User: The target is the enhancer of rudimentary homolog from Galdieria, and the binder is a nanobody. Residues are numbered sequentially along each chain as shown, not by an antibody scheme.
Target: MGFSPVLVLVQWNRNKSSKTFYEYPSLEEALQGLCSWYENQLRQVQPHLVRIRYEANDLLHFLQQLTQLECLLYDSREGKYIPYGKEWIKQRMLGFLTRKANMK
Starting nanobody: QVQLQESGGGLVEAGGSLRLSCLGSGLFDRLFYTGWFRQAPGKEREFVASILIFARRINYADSVKGRFTISRDNAKNTVYLQMSSLKPEDTAVYYCAGKAFFSDMVWGQGTQVTVSS

In silico complex, binder last:
Amino acid sequence: MGFSPVLVLVQWNRNKSSKTFYEYPSLEEALQGLCSWYENQLRQVQPHLVRIRYEANDLLHFLQQLTQLECLLYDSREGKYIPYGKEWIKQRMLGFLTRKANMK
Amino acid sequence: QVQLQESGGGLVEAGGSLRLSCLGSGLFDRLFYTGWFRQAPGKEREFVASILIFARRINYADSVKGRFTISRDNAKNTVYLQMSSLKPEDTAVYYCAGKAFFSDMVWGQGTQVTVSS
């Protein structure tokens, strides 16, 4: 079993069986993973589109509708994962999307 | 969970108009996609119109562009299909559909539209 610096805990809807988690090697890859979740949902209703376009606020609204969302970052000095909630994740996502737009 | 129920179908003469309604119950505001489909006897269900709330995109099948208008009223939990300049080939059972994140598409039971020549 490999070590992952970032864990994302999610509950998709009110059904507790929808709880799961994802492992990422970095916060940036975790944030990209969240974007991919949203993009995949859009693609399910638009299967012929190669590229999915959306505004940052649309993605943040998607994250807000998740029943639970937590990001756990491993702190090597403390030897444990530190949890960060939905509002923190939304702020980091805005920064991430801003950096992606400026890297064109 | 969302349930959808269509209404407003009926018999209409060619060239006429009808307005279909799709009333949602439950968590209607979680539907990021809503649309209308139709099925004529002996044919497969086909796409008519849709609203994708995020990205604010409306799409129509080529066969109905300029004649049909889809709209959504979130305060009333309703999706509408305004049909104008109806033709006999528009005769079908019309179905409302919707999708929430990480859930299967939900369908109404359908409403019959019959366009006489």
Structures and outcomes alike are computed: a structure prediction model's view of the interface, not a laboratory test, settles each verdict. The starting nanobody is the first baseline. Step one puts tyrosine in place of Arg56. What does that do?

Reply: Arg56 sits in CDR2, where its positive charge forms salt bridges with two acidic target residues, Glu55 and Asp58. The replacement is predicted to be neutral, so the baseline stays as it is. Tyr56 makes no steady contact with the target, yet nothing measurable seems to be lost. The likely inference is that these salt bridges, though sensible on charge grounds, add little to the predicted interface.

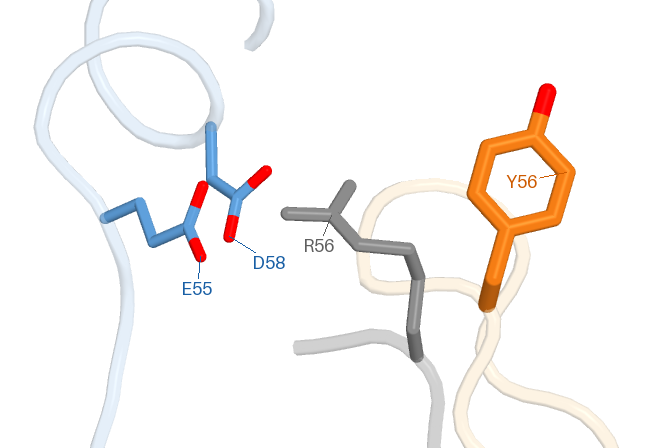
Tyrosine in place of Arg56, with the old side chain in gray, the new one in orange and the target's Glu55 and Asp58 in blue. Only one of the repeated predictions is pictured each time, with dashes for its possible hydrogen bonds; the text goes by what most predictions agree on, which may be fewer bonds.

User: The next step makes two replacements at once: proline in place of Phe32 and tyrosine in place of Phe54. What were those phenylalanines doing?

Reply: Phe32, in CDR1, packs against the target's Leu42 and Val45, a greasy patch on one helix. Phe54, in CDR2, lies against the target's His61 on another. Together the replacements are expected to reduce affinity severely, and the baseline is unchanged. The model no longer places the binder with any confidence, so new contacts can't be read. Proline removes an aromatic ring from a greasy patch, which may matter, but the pair was tested together and neither change can be blamed alone.

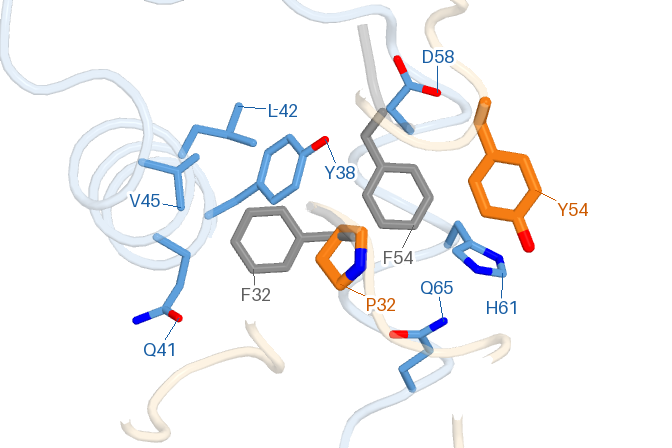
Proline in place of Phe32 and tyrosine in place of Phe54, laid onto the earlier design's pose near the target's Leu42, Val45, Asp58 and His61.

User: Now CDR3: tyrosine in place of Phe102. That only adds a hydroxyl to the ring.

Reply: Phe102 is well buried in contacts. Its ring packs on the target's Trp12, Gln41, Phe62 and Leu66, and its backbone hydrogen-bonds to Gln41. The tyrosine version outperforms the baseline in silico and becomes the new baseline. Tyr102 keeps all of that packing, and its backbone now also bonds to Asn13. Arg56 loses both its salt bridges along the way. A plausible reason for the gain is that the site wants an aromatic ring but also has polar neighbors, which a hydroxyl suits better than bare carbon.

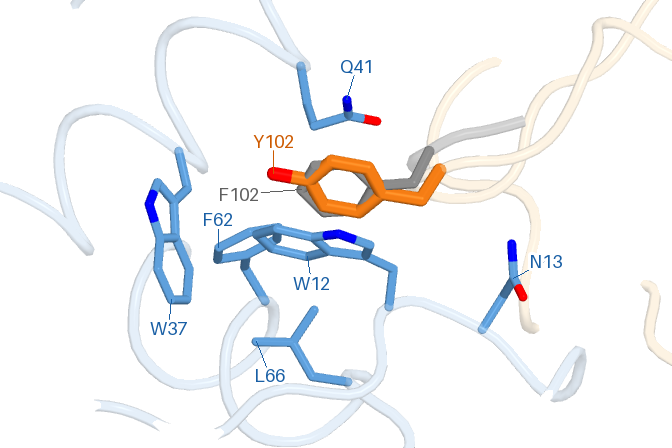
Tyrosine in place of Phe102, beside the target's Trp12, Asn13, Gln41, Phe62 and Leu66.

User: With Tyr102 in place, the next step changes two CDR2 neighbors: histidine in place of Phe54 and serine in place of Ala55.

Reply: In this baseline Phe54 packs on the target's Asp58 and His61, while Ala55 only grazes Arg53 and Asp58. The double replacement is predicted to be beneficial, and both changes are carried forward. His54 still packs on His61 and now hydrogen-bonds to it as well. The backbone of Ser55 bonds to Asp58, and the binder's Arg57 gains contact with the target's Arg53, including a bond to its backbone. Polar side chains probably suit this polar stretch better than a greasy ring, although the pair can't be split into separate contributions.

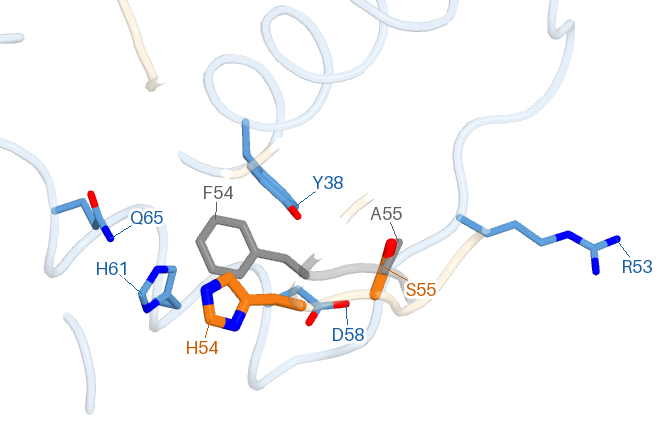
Histidine in place of Phe54 and serine in place of Ala55, near the target's Arg53, Asp58 and His61.

User: Then threonine in place of Ile58, also in CDR2. Does Ile58 touch the target at all?

Reply: No, it makes no steady contact. Even so, threonine is expected to enhance affinity, and it joins the baseline. Thr58 doesn't touch the target either, so any benefit must be indirect. Nearby, His54 now packs on the target's Asn57 and trades its hydrogen bond with His61 for one with Asp58. Other contacts disappear: Phe32 lets go of Leu42, and Ser55 loses its backbone bond to Asp58. The contacts therefore don't clearly explain the gain.

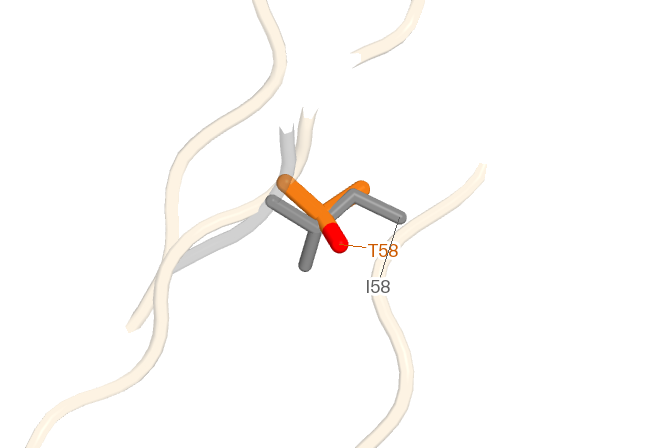
Threonine in place of Ile58, a position with no target residue close enough to be drawn.

User: Next is histidine in place of Arg30, in CDR1.

Reply: Arg30 sits at the edge of the interface and only brushes the target's Gln65. The replacement is expected to hurt, so arginine stays. His30 brushes Gln65 in the same slight way, which means the direct contact explains nothing. The visible change is elsewhere: His54 loses its hydrogen bond with Asp58. Whether that loss causes the decline is uncertain.

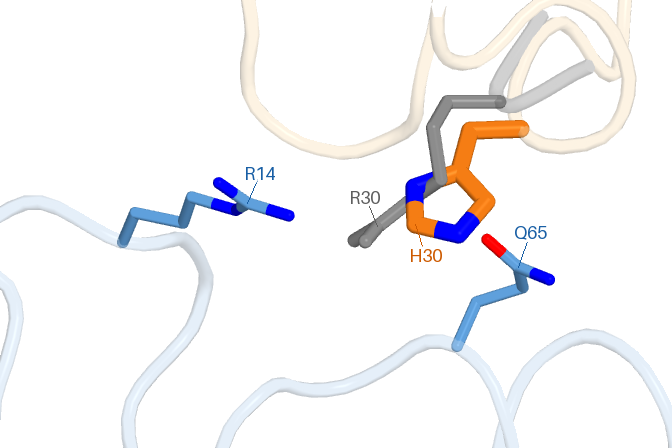
Histidine in place of Arg30, near the target's Arg14 and Gln65.

User: What about glutamine in place of Arg57? It gives up the charge but can still hydrogen-bond.

Reply: Arg57, in CDR2, makes only light contact with the target's Arg53 and Glu55 in the current baseline. Glutamine underperforms in silico, and the baseline holds. That is instructive, because Gln57 gains bonds on paper: one to the target's Gln46 and one to the backbone of Arg53. Ser55 also picks up bonds to Asp58, while His54 loses its own. One possible reason is the missing positive charge beside the acidic Glu55. More hydrogen bonds don't guarantee a better prediction.

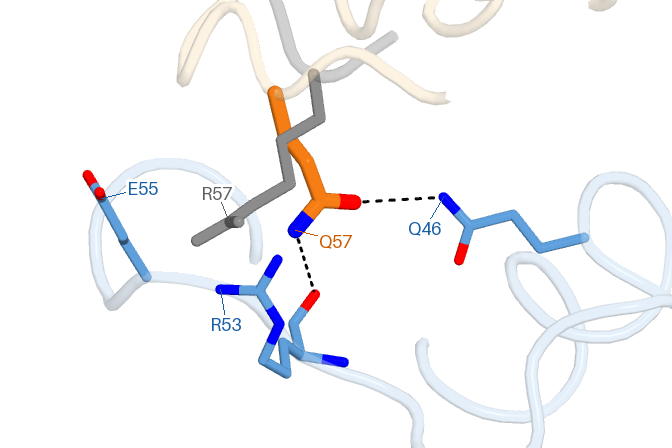
Glutamine in place of Arg57, near the target's Gln46, Arg53 and Glu55.

User: Proline in place of Leu52 comes next, still in CDR2.

Reply: Leu52 packs on the target's Leu42, one greasy side chain against another. Proline is predicted to be strongly deleterious, and Leu52 is kept. Pro52 has no steady contact with the target. Arg57 packs on the target's Arg53 and Tyr54 instead, but His54 loses both its packing on Asn57 and its bond with Asp58. The simplest inference is that losing the leucine's greasy contact costs more than the new contacts return.

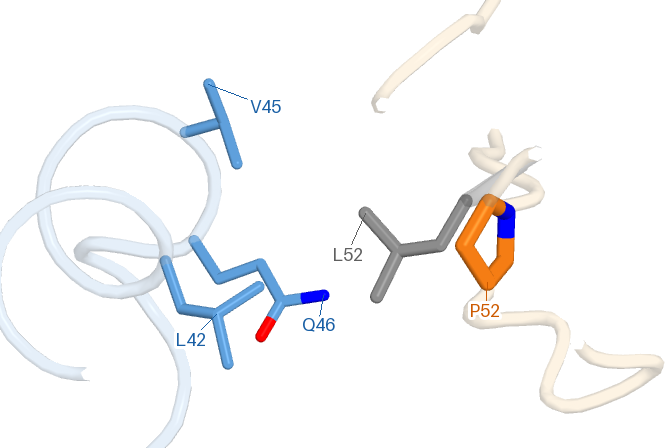
Proline in place of Leu52, near the target's Leu42, Val45 and Gln46.

User: Tryptophan in place of Asn59 would bring a lot more surface to the edge of CDR2. Does that pay?

Reply: Asn59 barely reaches the target's Gln46 and Leu49. Despite the extra surface, the replacement is expected to reduce affinity, and asparagine remains. Trp59 does pack on Leu49 and Arg53, and Ser55 gains contacts with Glu55 and Asp58. In exchange, His54 loses its bond with Asp58 and Tyr102 loses its packing on Leu66. Perhaps so bulky a side chain gains ground locally while disturbing better contacts elsewhere.

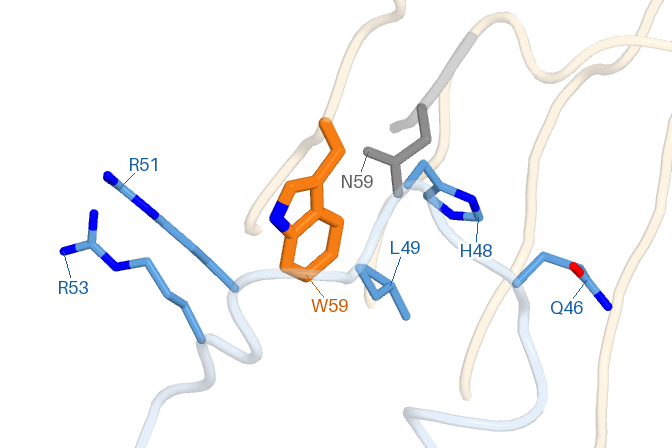
Tryptophan in place of Asn59, near the target's Gln46, Leu49 and Arg53.

User: The following step is another double: leucine in place of His54 and leucine in place of Tyr102.

Reply: His54 packs on the target's Asn57 and His61 and hydrogen-bonds with Asp58. Tyr102 packs on Trp12, Gln41, Phe62 and Leu66, with backbone bonds to Asn13 and Gln41. Swapping both is expected to hurt badly, so neither is adopted. Leu54 keeps its packing but not the bond. Leu102 keeps only Trp12 and Gln41, plus the backbone bond to Gln41. Leucine is greasy but not aromatic, and it can't replace histidine's polar contact. How much each change contributes can't be told from this pair.

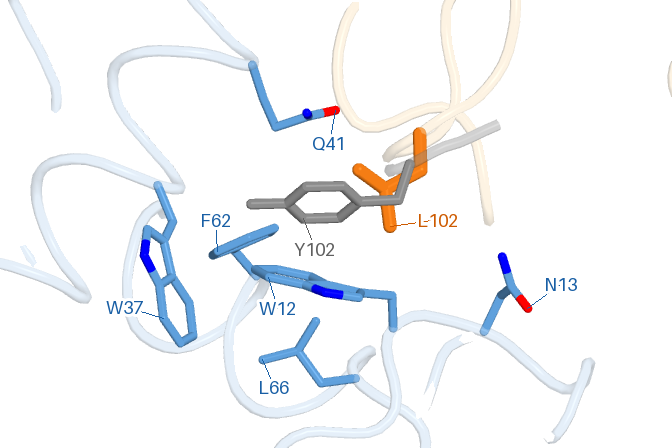
Leucine in place of Tyr102, from the step that also changes His54, beside the target's Trp12, Gln41, Phe62 and Leu66.

User: Then take position 102 alone: threonine in place of Tyr102.

Reply: The tyrosine starts from the same broad packing and the same two backbone bonds. Here the replacement stands by itself, and it falls far short of the baseline in silico. Tyr102 stays. Thr102 merely grazes Trp12, Asn13 and Gln41. Phe32 and Leu52 find some new packing, but it doesn't compensate. Threonine has a hydroxyl too, so the likely deficit is the ring and the surface it covers.

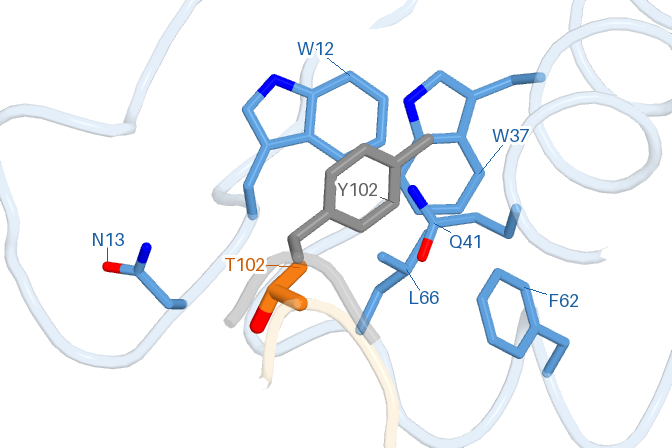
Threonine in place of Tyr102, beside the target's Trp12, Asn13, Gln41, Phe62 and Leu66.

User: And aspartate in place of Tyr102?

Reply: Again the ring against Trp12, Gln41, Phe62 and Leu66 is at stake. Aspartate is predicted to be highly deleterious, leaving the baseline untouched. Asp102 retains only its backbone bond to Gln41, and the neighboring Phe101 loses its packing on the target's Tyr38. Phe32 gains contacts with Tyr38 and Leu42, without rescuing the design. A small, charged side chain is probably a poor substitute for an aromatic ring among greasy neighbors.

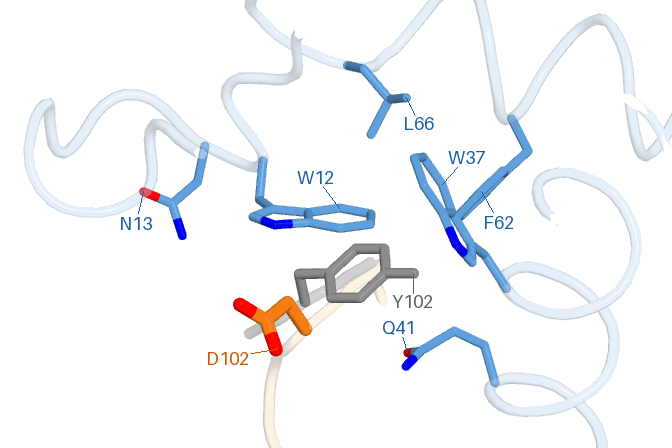
Aspartate in place of Tyr102, beside the target's Trp12, Asn13, Gln41, Phe62 and Leu66.

User: The next step pairs leucine in place of Arg57 with glycine in place of Tyr102.

Reply: Arg57 touches the target's Arg53 and Glu55 lightly, while Tyr102 carries the broad CDR3 contact already described. The pair is expected to reduce affinity sharply, and both original residues are retained. Leu57 packs on Arg53, but Gly102 has no side chain to pack and keeps just the backbone bond to Gln41. Losing the ring may well contribute, as may losing the arginine's charge, but this step doesn't separate them.

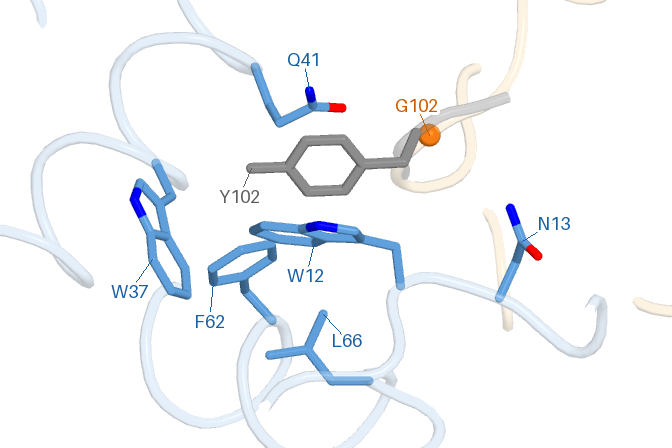
Glycine in place of Tyr102, from the step that also changes Arg57, beside the target's Trp12, Gln41, Phe62 and Leu66.

User: Back to CDR1, with leucine in place of Asp29.

Reply: Asp29 only brushes the target's Gln65. Leucine is predicted to be deleterious, and aspartate is kept. The backbone of Leu29 forms a bond to the target's His61, and Phe32 regains Leu42, yet His54 loses its bond with Asp58. It may be that a greasy side chain fits poorly at this polar edge, but the contacts alone don't settle the matter.

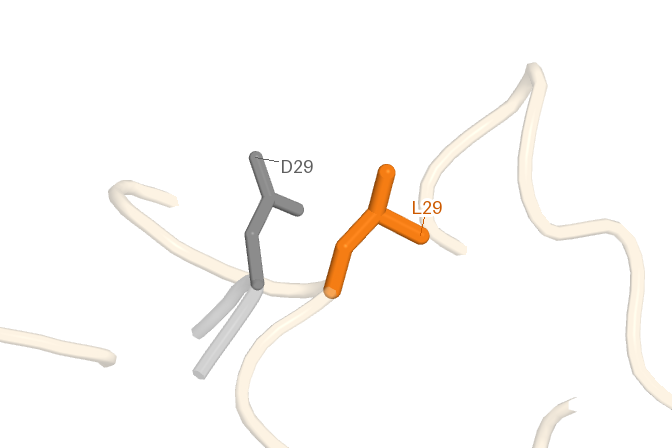
Leucine in place of Asp29, a position with no target residue close enough to be drawn.

User: Now phenylalanine in place of Tyr102, which puts back the starting residue on the improved background.

Reply: Tyr102's ring packs on Trp12, Gln41, Phe62 and Leu66, and its backbone bonds to Asn13 and Gln41. Phenylalanine underperforms the baseline in silico, so tyrosine holds its place. Strikingly, Phe102 shows every one of those contacts, including the backbone bond to Asn13. That bond therefore can't explain tyrosine's advantage. What differs is the hydroxyl, whose polarity is the likeliest reason, though no listed contact shows how it helps.

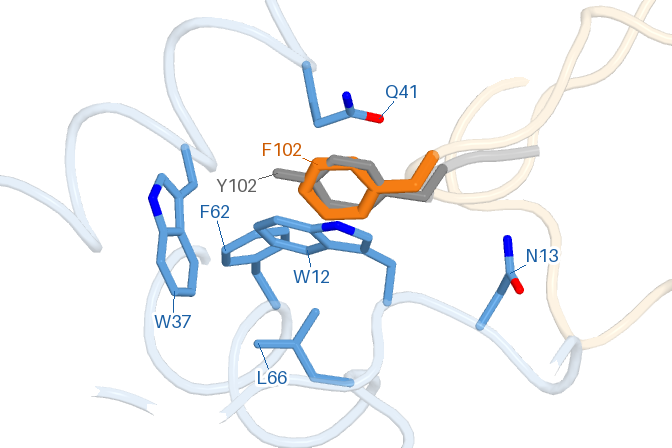
Phenylalanine in place of Tyr102, beside the target's Trp12, Asn13, Gln41, Phe62 and Leu66.

User: Asparagine in place of Leu52 is next, a polar side chain not much different in size.

Reply: Leu52 is still the residue packing on the target's Leu42. Asparagine is expected to hurt a great deal, and leucine stays. Asn52 only skims Tyr38, Leu42 and Asp58. Ser55 gains several contacts with Glu55 and Asp58, while His54 loses its bond with Asp58. Size is roughly preserved here, so the likely problem is polarity: asparagine is a poor partner for the greasy Leu42.

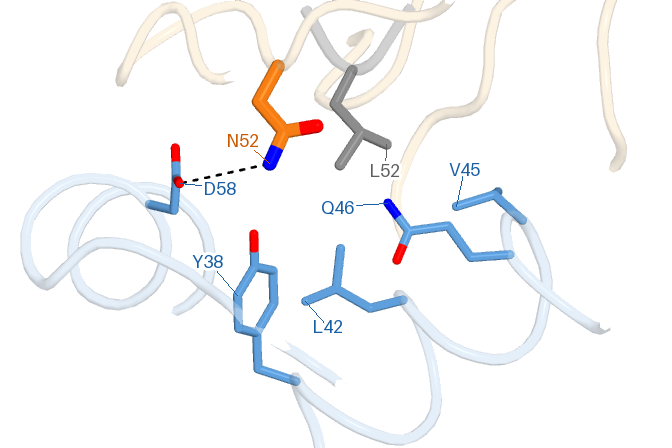
Asparagine in place of Leu52, near the target's Tyr38, Leu42, Val45 and Asp58.

User: Next come isoleucine in place of Leu27 and, again, phenylalanine in place of Tyr102.

Reply: Leu27, in CDR1, packs on the target's Arg14, and Tyr102 makes its usual contacts. The combination is predicted to be deleterious, and the baseline stands. Ile27 loses steady contact with Arg14, while Phe102 again reproduces all of tyrosine's contacts. Phenylalanine alone already hurts, so this step can't show whether isoleucine adds any harm.

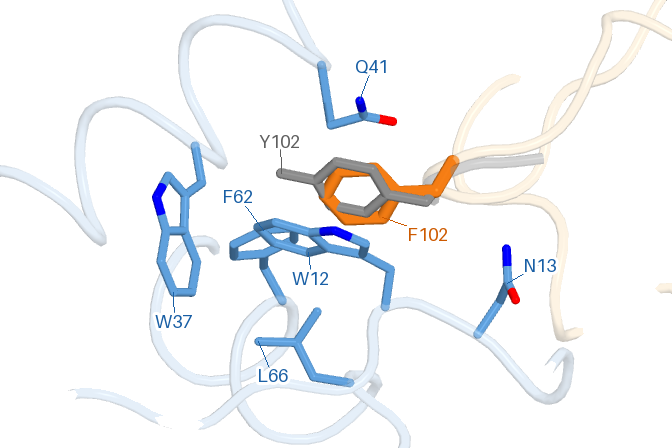
Phenylalanine in place of Tyr102, from the step that also changes Leu27, beside the target's Trp12, Asn13, Gln41, Phe62 and Leu66.

User: And lysine in place of Arg30 together with proline in place of Tyr102?

Reply: Arg30 barely meets Gln65, whereas Tyr102 anchors CDR3 against Trp12, Gln41, Phe62 and Leu66. Together the replacements are expected to be severely harmful, and neither is kept. The model can't settle on a reliable placement, so there are no new contacts to interpret. Proline lacks the aromatic ring, a likely part of the trouble, but lysine's share is unknown.

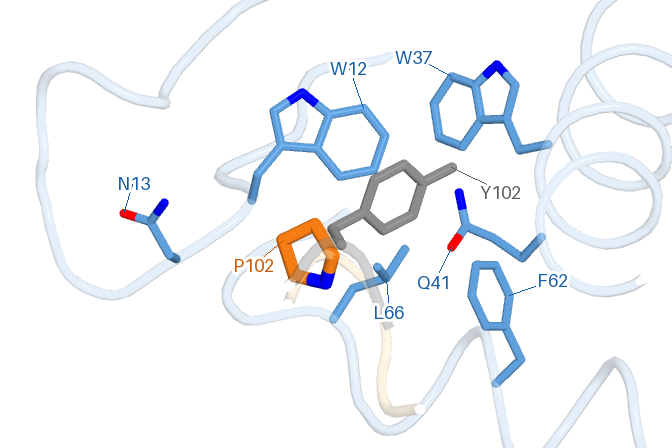
Proline in place of Tyr102, from the step that also changes Arg30, beside the target's Trp12, Asn13, Gln41, Phe62 and Leu66.

User: Which design stands at the end?

Reply: It is the baseline carrying Tyr102, His54, Ser55 and Thr58, predicted to be far better than the starting nanobody.
Final nanobody: QVQLQESGGGLVEAGGSLRLSCLGSGLFDRLFYTGWFRQAPGKEREFVASILIHSRRTNYADSVKGRFTISRDNAKNTVYLQMSSLKPEDTAVYYCAGKAFYSDMVWGQGTQVTVSS

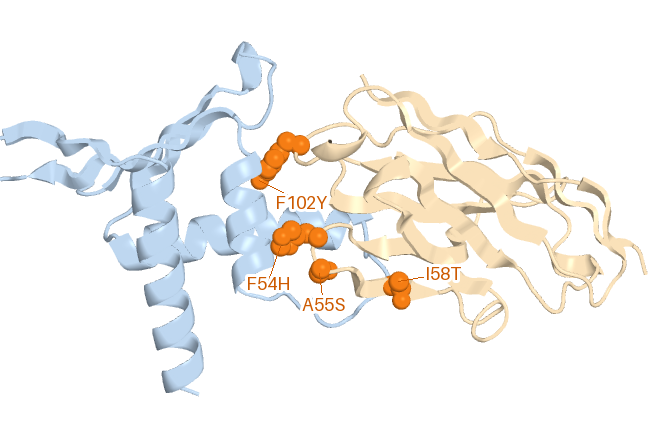
The whole final complex, with the target in pale blue, the nanobody in pale orange and the side chains that differ from the start as orange spheres.

User: So what does this target want from a binder?

Reply: The predictions favor an aromatic residue at 102, set against the target's Trp12, Gln41, Phe62 and Leu66, and tyrosine over phenylalanine. Threonine and aspartate each fail badly there; leucine, glycine and proline do so only in company with other changes. Position 52 needs a greasy side chain against Leu42, since proline and asparagine both cost heavily.

At 54, histidine beside Asn57, Asp58 and His61 looks favorable, but every test there came with a second change, so that preference is provisional, as is serine at 55. Arginine is the better choice at 57, near Glu55, while the salt bridges of Arg56 appear dispensable. Threonine helps at 58 without touching the target.

Phe101 packs on Tyr38, Gln41, Phe62 and Gln65, Phe32 on Gln41 and Val45, and Tyr33 on Val45, while Lys99 bonds to Gln44. These look worth keeping, although Phe32 was changed only as part of a pair and the others were never varied. At the edges, the predictions disfavor histidine at 30, leucine at 29 and tryptophan at 59. Above all, avoid trading the ring at 102 or the leucine at 52 for extra contacts elsewhere: several variants gain such contacts and are still predicted to be worse.